The target is a DUF479 domain-containing protein from Parapedobacter.

Target sequence: MNFLSHYYFERYSHDPELVLGSILPDLIKNADRNMNVLPQKYEDRFGNNPKLQSIYQGWMRHVEVDRCFHSSAFFYDHTHGLRILLAPIVETTVIRPSFLSHITLELLLDHLLLHHKWVHESDFYEYLAAADREVTDRFLKLCGVQDTAFFFTYFNSFMRAQYVASYRDFGQITHAMVGICRRLWDVRLDEHQYSQITAVISAYTAELDGKFPLIFEEVQSKLS

Starting minibinder sequence: MKIRFDDLSPDAQDLILFLAYKTGYSEETVLEILESSGANLTFDDEEFEENFSAYFKDFYDFLR

Predicted starting complex, target first:
Amino acid sequence: MNFLSHYYFERYSHDPELVLGSILPDLIKNADRNMNVLPQKYEDRFGNNPKLQSIYQGWMRHVEVDRCFHSSAFFYDHTHGLRILLAPIVETTVIRPSFLSHITLELLLDHLLLHHKWVHESDFYEYLAAADREVTDRFLKLCGVQDTAFFFTYFNSFMRAQYVASYRDFGQITHAMVGICRRLWDVRLDEHQYSQITAVISAYTAELDGKFPLIFEEVQSKLS
Amino acid sequence: MKIRFDDLSPDAQDLILFLAYKTGYSEETVLEILESSGANLTFDDEEFEENFSAYFKDFYDFLR
């Protein structure tokens, strides 16, 4: 799941550190550091600090959400459906259609949460801004991250850009999909391919509109 | 037994690329996690599709 889908499960917690923890695995990987953070190995280091425990709980809930989602019939069926539609558009490129379909489905779920007002991106960013940065720094260092400066540089950029709000727009989702693929492959798509992808994801979102509540209910039922 | 990434089917390679993207781990690290968890990464696309959900569960169980 992507940022807003992970936030969805924590949206009523009123706990900024829990919200931060729920997206921290994605923030770390996006900071482009091969940190290989495994907080469960260092659980005994968090002690009785409530904010460290909230970050850790958010992290472990993120892992459980993705375990449930990626192993679901919903993920299987819709990634295979999207692959069939997207593969012809990118067949002249090195982009792997299954990879593209997987990241697309996650972005479309974030779109649907915004569109139906199941989450508010202003609240999401407000919680992240309220999360204790000194405690966040300590959490990462206790997990074996020696230099956290690159994480906070990235996190400041993430908070300024607020690009998650742009996922209301299918054209912006297409740009995000291509941007993610360009992290893996040296590829450029032309304007026609962008328009074709945007049309596919717009039409496929109508297929998801009646079904997406069930996957959030399924994942919620498996969370403690 | 050590299976190399290049020896995997395209679908198994796509799974590893996606999990590496999701976690920030290298493809080699993702492959090692799946092998150590007892996942049978096959060259057969039909057997891969039958085990699709299990590969994800095995990976995330290592992270729990």
């Amino acid at each position: 799941m992507n940022f807003l889908s992970h936030y969805y499960f924590e949206r009523y917690s009123h706990d900024p550190e829990l919200v931060l923890g729920s997206i921290l695995p994605d923030l770390i990987k996006n900071a482009d550091r091969n940190m290989n953070v495994l907080p469960q190995k260092y659980e005994d280091r968090f002690g009785n600090n409530p904010k460290l425990q909230s970050i850790y709980q958010g992290w472990m809930r993120h892992v459980e959400v993705d375990r449930c989602f990626h192993s679901s019939a919903f993920f299987y069926d819709h990634t295979h459906g999207l692959r069939i539609l997207l593969a012809p558009i990118v067949e002249t490129t090195v982009i792997r259609p299954s990879f593209l379909s997987h990241i697309t489905l996650e972005l479309l779920l974030d779109h649907l949460l915004l569109h139906h007002k199941w989450v508010h991106e202003s609240d999401f960013y407000e919680y992240l801004a309220a999360a204790d940065r000194e405690v966040t720094d300590r959490f990462l260092k206790l997990c074996g991250v020696q230099d956290t400066a690159f994480f906070f540089t990235y996190f400041n950029s993430f908070m300024r850009a607020q690009y998650v709000a742009s996922y209301r727009d299918f054209g912006q989702i297409t740009h995000a999909m291509v941007g993610i693929c360009r992290r893996l492959w040296d590829v450029r798509l032309d304007e026609h391919q962008y328009s074709q992808i945007t049309a596919v994801i717009s039409a496929y979102t109508a297929e998801l509109d009646g079904k997406f509540p069930l996957i959030f209910e399924e994942v919620q039922s498996k969370l403690s | 037994m050590k299976i190399r990434f290049d020896d995997l089917s395209p679908d198994a390679q796509d799974l590893i690329l996606f999990l590496a993207y999701k976690t920030g781990y290298s493809e080699e690290t993702v492959l090692e996690i799946l092998e150590s968890s007892g996942a049978n990464l096959t060259f057969d696309d039909e057997e891969f599709e039958e085990n699709f959900s299990a590969y994800f569960k095995d990976f995330y169980d290592f992270l729990r």

All structures and binding effects here are computed predictions that still need experimental confirmation.

## Mutant 1: p.Arg64Lys

Modeling suggests that with p.Arg64Lys the binder retains its affinity. At the binder's C-terminus, lysine keeps arginine's salt bridge to target Glu64 and still lies near the like-charged Arg67, though it rests against target Met60 instead. The starting sequence remains the working design.

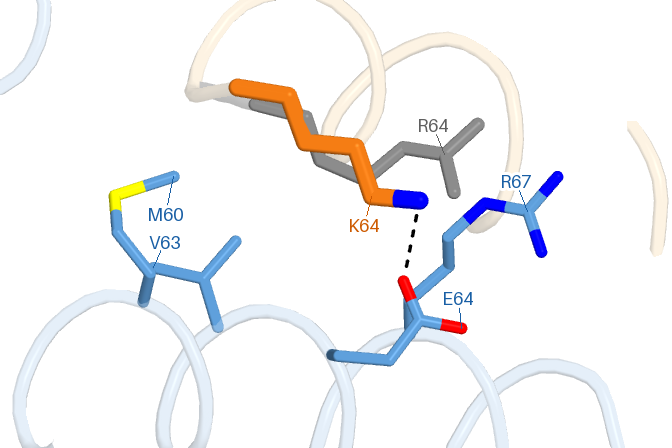
The p.Arg64Lys site, with the old side chain gray, the new one orange and target Met60, Val63, Glu64 and Arg67 blue. Each close-up shows one of several predicted models, with close polar atoms joined by dashes; the text counts only contacts that most of the models share.

## Mutant 2: p.Ser37Gln

For p.Ser37Gln, the predicted direction of binding is upward. Neither side chain at this helix 2 position makes a lasting target contact. Binder Phe52 gains contact with target His102, so the effect may be indirect, but its cause is unclear. This mutant becomes the working design.

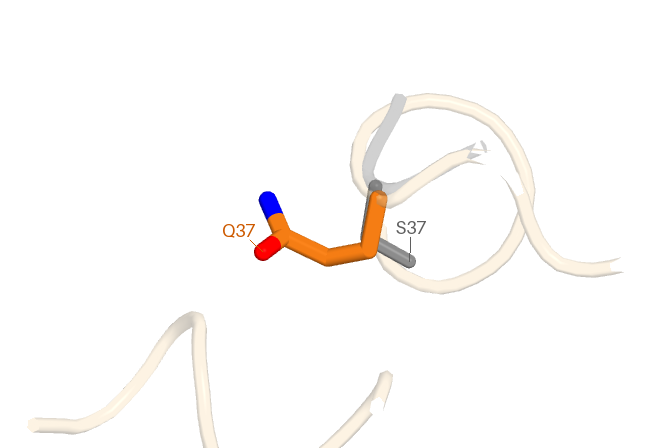
The p.Ser37Gln site, with no target residue near enough to show.

## Mutant 3: p.Arg64Met

The p.Arg64Met change is predicted to be neutral for binding. Methionine gives up the salt bridge to target Glu64 and lies against Val63 and Glu64, while removing a positive charge near target Arg67. These effects may cancel, or the terminal residue may matter little. The working design keeps Arg64.

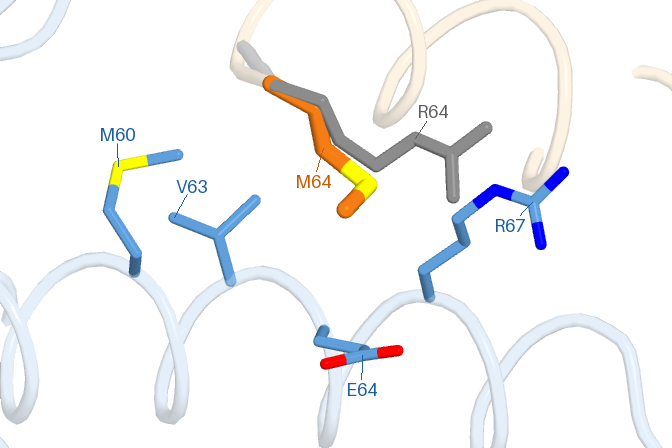
The p.Arg64Met site beside target Met60, Val63, Glu64 and Arg67.

## Mutant 4: p.Ala20Gly and p.Glu49Thr

Given p.Ala20Gly and p.Glu49Thr, the mutant is expected to bind about as well as the working design. Gly20 in helix 1 only grazes target Arg33. In helix 3, Thr49 replaces glutamate's hydrogen bonds to target Tyr76 and His80 with packing against Tyr76, suggesting those bonds are dispensable. Neither mutation is kept.

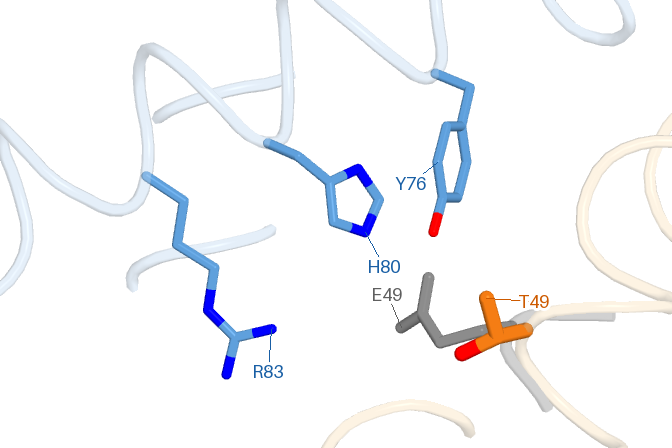
The p.Glu49Thr site with target Tyr76, His80 and Arg83.

## Mutant 5: p.Lys22Arg

What p.Lys22Arg does, basically, is leave predicted binding as it was. This helix 1 residue keeps its hydrogen bond to the target's Met1 backbone and its salt bridge to Glu106. Arginine adds bridges to target Asp26 and Asp66 but approaches Lys29, where repulsion may offset the gain. The binder keeps Lys22.

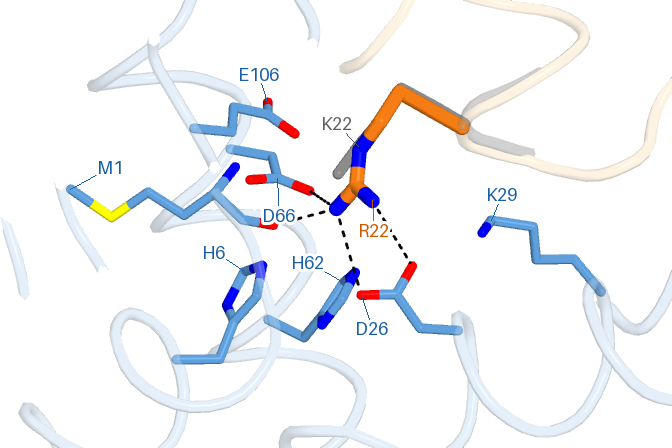
The p.Lys22Arg site among target Met1, Asp26, Lys29, Asp66 and Glu106.

## Mutant 6: p.Phe18Thr and p.Lys22Arg

Modeling suggests that with p.Phe18Thr and p.Lys22Arg the binder loses much of its affinity. The mutant cannot be placed reliably, so its contacts are unknown. Since p.Lys22Arg alone is neutral, the likely cause is losing Phe18, which extends from helix 1 among target His70, Phe75, Phe99, His102 and Ile103. Threonine is probably too small and polar for that largely aromatic pocket. Both mutations are dropped.

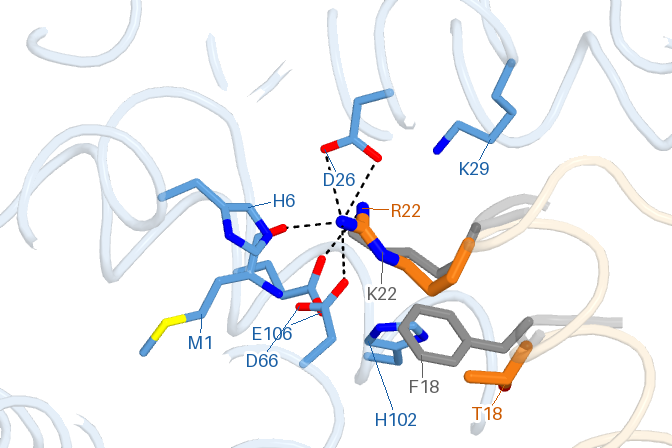
The p.Phe18Thr and p.Lys22Arg sites with target Asp26, Asp66, His102 and Glu106.

## Mutant 7: p.Tyr60Leu

The p.Tyr60Leu change is predicted to hurt binding severely. Tyr60 in binder helix 3 lies against target Asp66, Arg67 and His70 and hydrogen-bonds to His70. Leucine has neither the flat ring nor the hydroxyl, and either loss could matter; no trustworthy model of the complex emerges. Tyr60 stays.

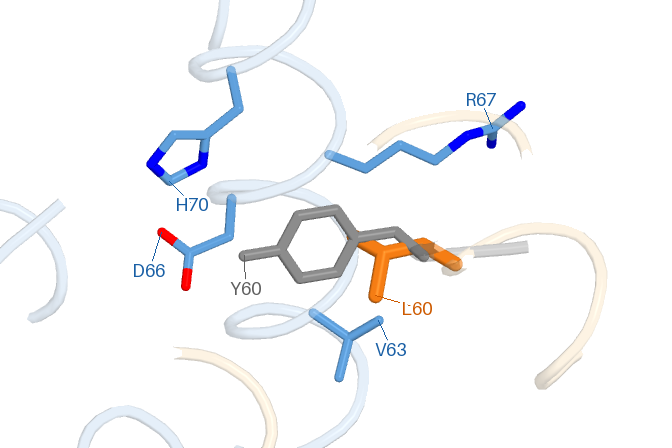
The p.Tyr60Leu site with target Val63, Asp66, Arg67 and His70.

## Mutant 8: p.Glu49Ser

Given p.Glu49Ser, the mutant is expected to roughly equal the working design in binding. The short serine loses the hydrogen bonds to target Tyr76 and His80 and scarcely reaches Tyr76, again suggesting that they add little. The mutation is not carried forward.

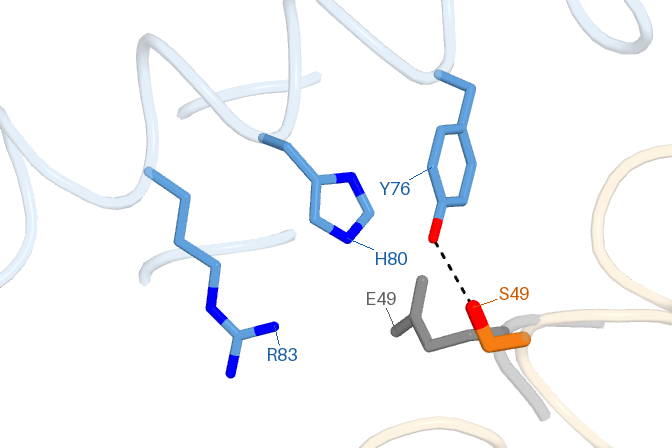
The p.Glu49Ser site with target Tyr76, His80 and Arg83.

## Mutant 9: p.Phe52Glu

In essence, p.Phe52Glu leaves computed binding unchanged. Phenylalanine at this helix 3 position contacts target Phe75, Tyr76, His80 and His102. Glutamate stays against Tyr76 and hydrogen-bonds to His80, while binder Glu49 trades its hydrogen bonds for a salt bridge to target Arg83. The new polar contacts may compensate for the ring. The working design keeps Phe52.

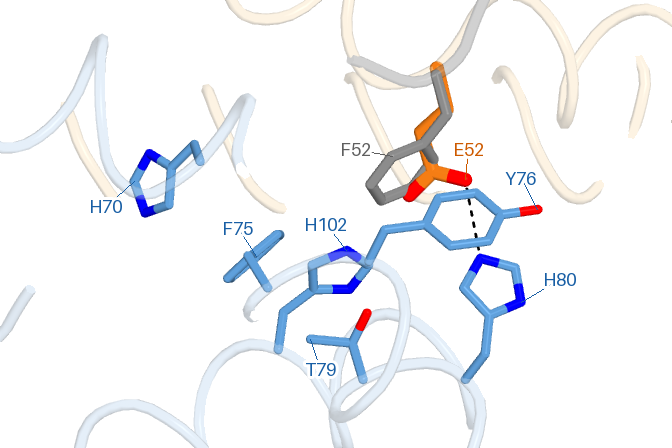
The p.Phe52Glu site with target Phe75, Tyr76, His80 and His102.

## Mutant 10: p.Phe18Leu and p.Phe56His

Modeling suggests that with p.Phe18Leu and p.Phe56His the binder loses affinity. Leu18 still touches target Phe99 and His102 but no longer His70, Phe75 or Ile103. In binder helix 3, His56 stays against target His70 and Phe75, gains a hydrogen bond to His70 and loses Ser71. Poorer hydrophobic filling is a plausible cause, though the two effects cannot be separated. Neither mutation is kept.

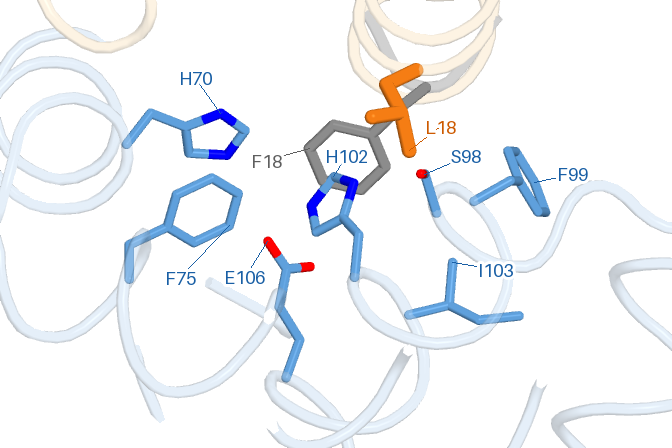
The p.Phe18Leu site among target His70, Phe75, Phe99, His102 and Ile103.

## Mutant 11: p.Pro10Lys and p.Phe18Asn

For p.Pro10Lys with p.Phe18Asn, predicted binding moves sharply downward. Lys10 in helix 1 loses proline's backbone hydrogen bond to target Arg96. Binder Asn18 touches target Phe99 and hydrogen-bonds to His102, but leaves His70, Phe75 and Ile103. A polar amide probably suits this pocket poorly, although Lys10 may also contribute. Both mutations are discarded.

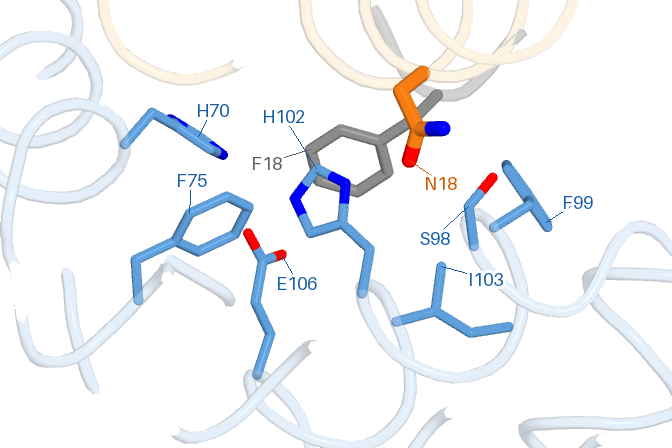
The p.Phe18Asn site among target His70, Phe75, Phe99, His102 and Ile103.

## Mutant 12: p.Gly24Tyr and p.Phe52Met

The combination of p.Gly24Tyr and p.Phe52Met is predicted to hurt binding. In a binder loop where glycine only skims the surface, Tyr24 meets target Lys29, Asn30 and Arg33 and hydrogen-bonds to Arg183. Of phenylalanine's target partners, binder Met52 keeps only Tyr76. Because glutamate is tolerated at position 52, ring loss alone is an incomplete explanation; the loop may also prefer glycine's flexibility. The working design is unchanged.

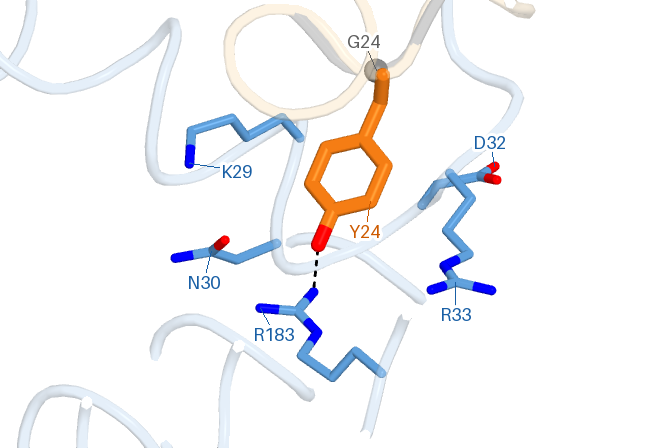
The p.Gly24Tyr site with target Lys29, Asn30, Arg33 and Arg183.

## Mutant 13: p.Leu17Ala and p.Leu63Ser

Given p.Leu17Ala and p.Leu63Ser, the mutant is expected to fall far short of the working design in binding. Leu17 in helix 1 brushes target Arg96, Phe99 and Trp185, and alanine no longer reaches Trp185. Binder Ser63, ending helix 3, keeps the backbone hydrogen bond to target Gln40 but loses contact with target Val63. These small shifts hardly explain so large a drop; the leucines may also support the binder's fold. Both leucines stay.

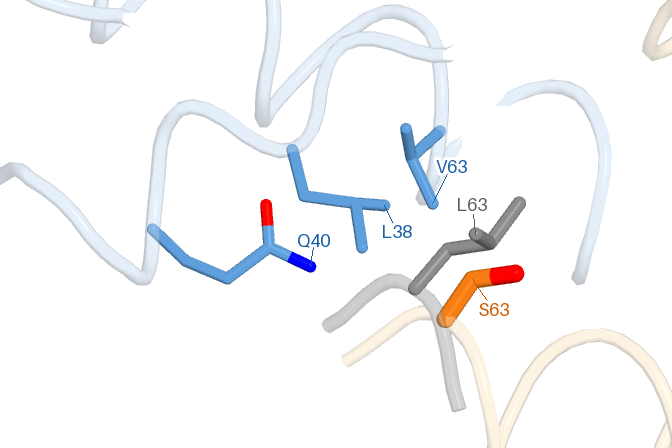
The p.Leu63Ser site with target Leu38, Gln40 and Val63.

## Mutant 14: p.Tyr60His and p.Phe62Met

What p.Tyr60His and p.Phe62Met do together is greatly reduce predicted binding. Binder His60 preserves the packing against target Asp66, Arg67 and His70 but lacks the hydrogen bond to His70. Nearby in helix 3, Met62 loses phenylalanine's contact with target Leu38 and just reaches Gln40. The result fits a need for tyrosine at position 60, though either mutation could be responsible. Neither is adopted.

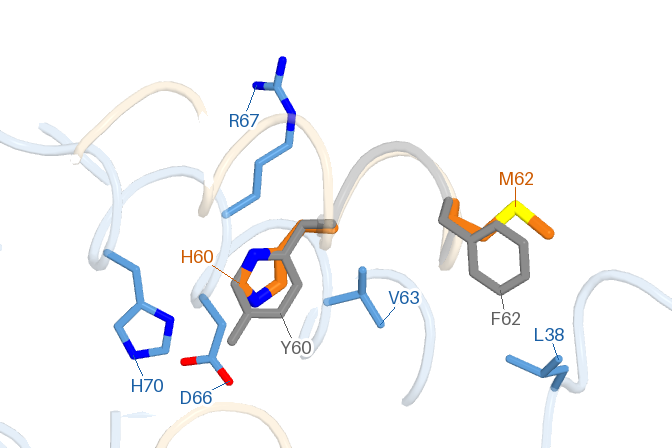
The p.Tyr60His and p.Phe62Met sites with target Leu38, Val63, Asp66, Arg67 and His70.

## Mutant 15: p.Pro10Arg and p.Ala20Ser

Modeling suggests that with p.Pro10Arg and p.Ala20Ser the binder gains affinity. In helix 1, Arg10 lies against target Arg96 despite their like charges, replacing proline's backbone hydrogen bond, and binder Ser20 lightly touches target Arg33. Binder Asp11 loses its salt bridge to target Arg83. Arginines can stack, but the contacts do not clearly explain the gain or assign it to either mutation. Both enter the working design.

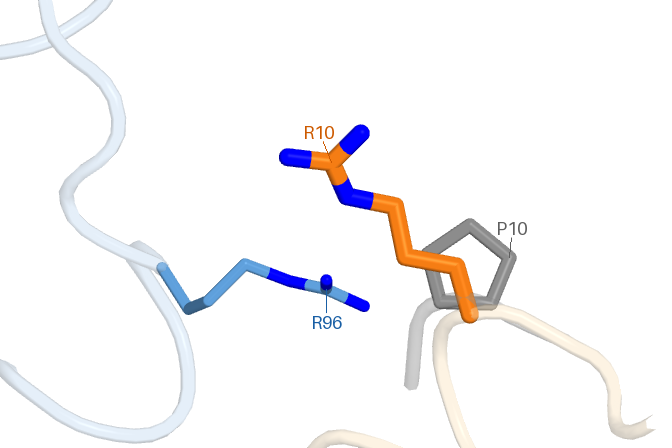
The p.Pro10Arg site beside target Arg96.

## Final design and lessons

The best design overall carries p.Pro10Arg, p.Ala20Ser and p.Ser37Gln and is predicted to bind better than the start.

Final sequence: MKIRFDDLSRDAQDLILFLSYKTGYSEETVLEILESQGANLTFDDEEFEENFSAYFKDFYDFLR

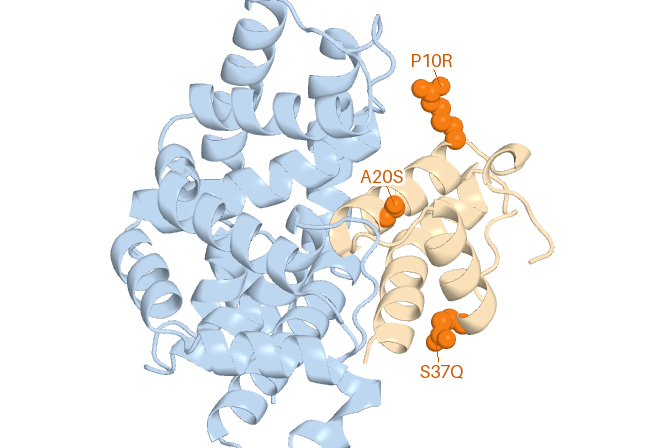
The final complex, with the target pale blue, the binder pale orange and the mutated side chains as orange spheres.

The predictions favor an aromatic core on binder helices 1 and 3: Phe18 in the target pocket around His70, Phe75, His102 and Ile103, Phe56 beside it, and Tyr60 offering both a ring and a hydrogen bond to target His70. Around this core, binder position 22 takes lysine or arginine opposite target Glu106. Binder Gln37 and the Arg10 and Ser20 pair are favored for unclear reasons, while positions 49 and 64 tolerate the replacements tried and position 52 accepts glutamate.

The predictions argue against small polar residues at binder position 18 and leucine at 60. On the evidence of paired mutations only, they also discourage shortening Leu17 and Leu63, or combining Leu18 with His56, His60 with Met62, or Tyr24 with Met52. Preserving the core appears to matter more than adding polar contacts around it.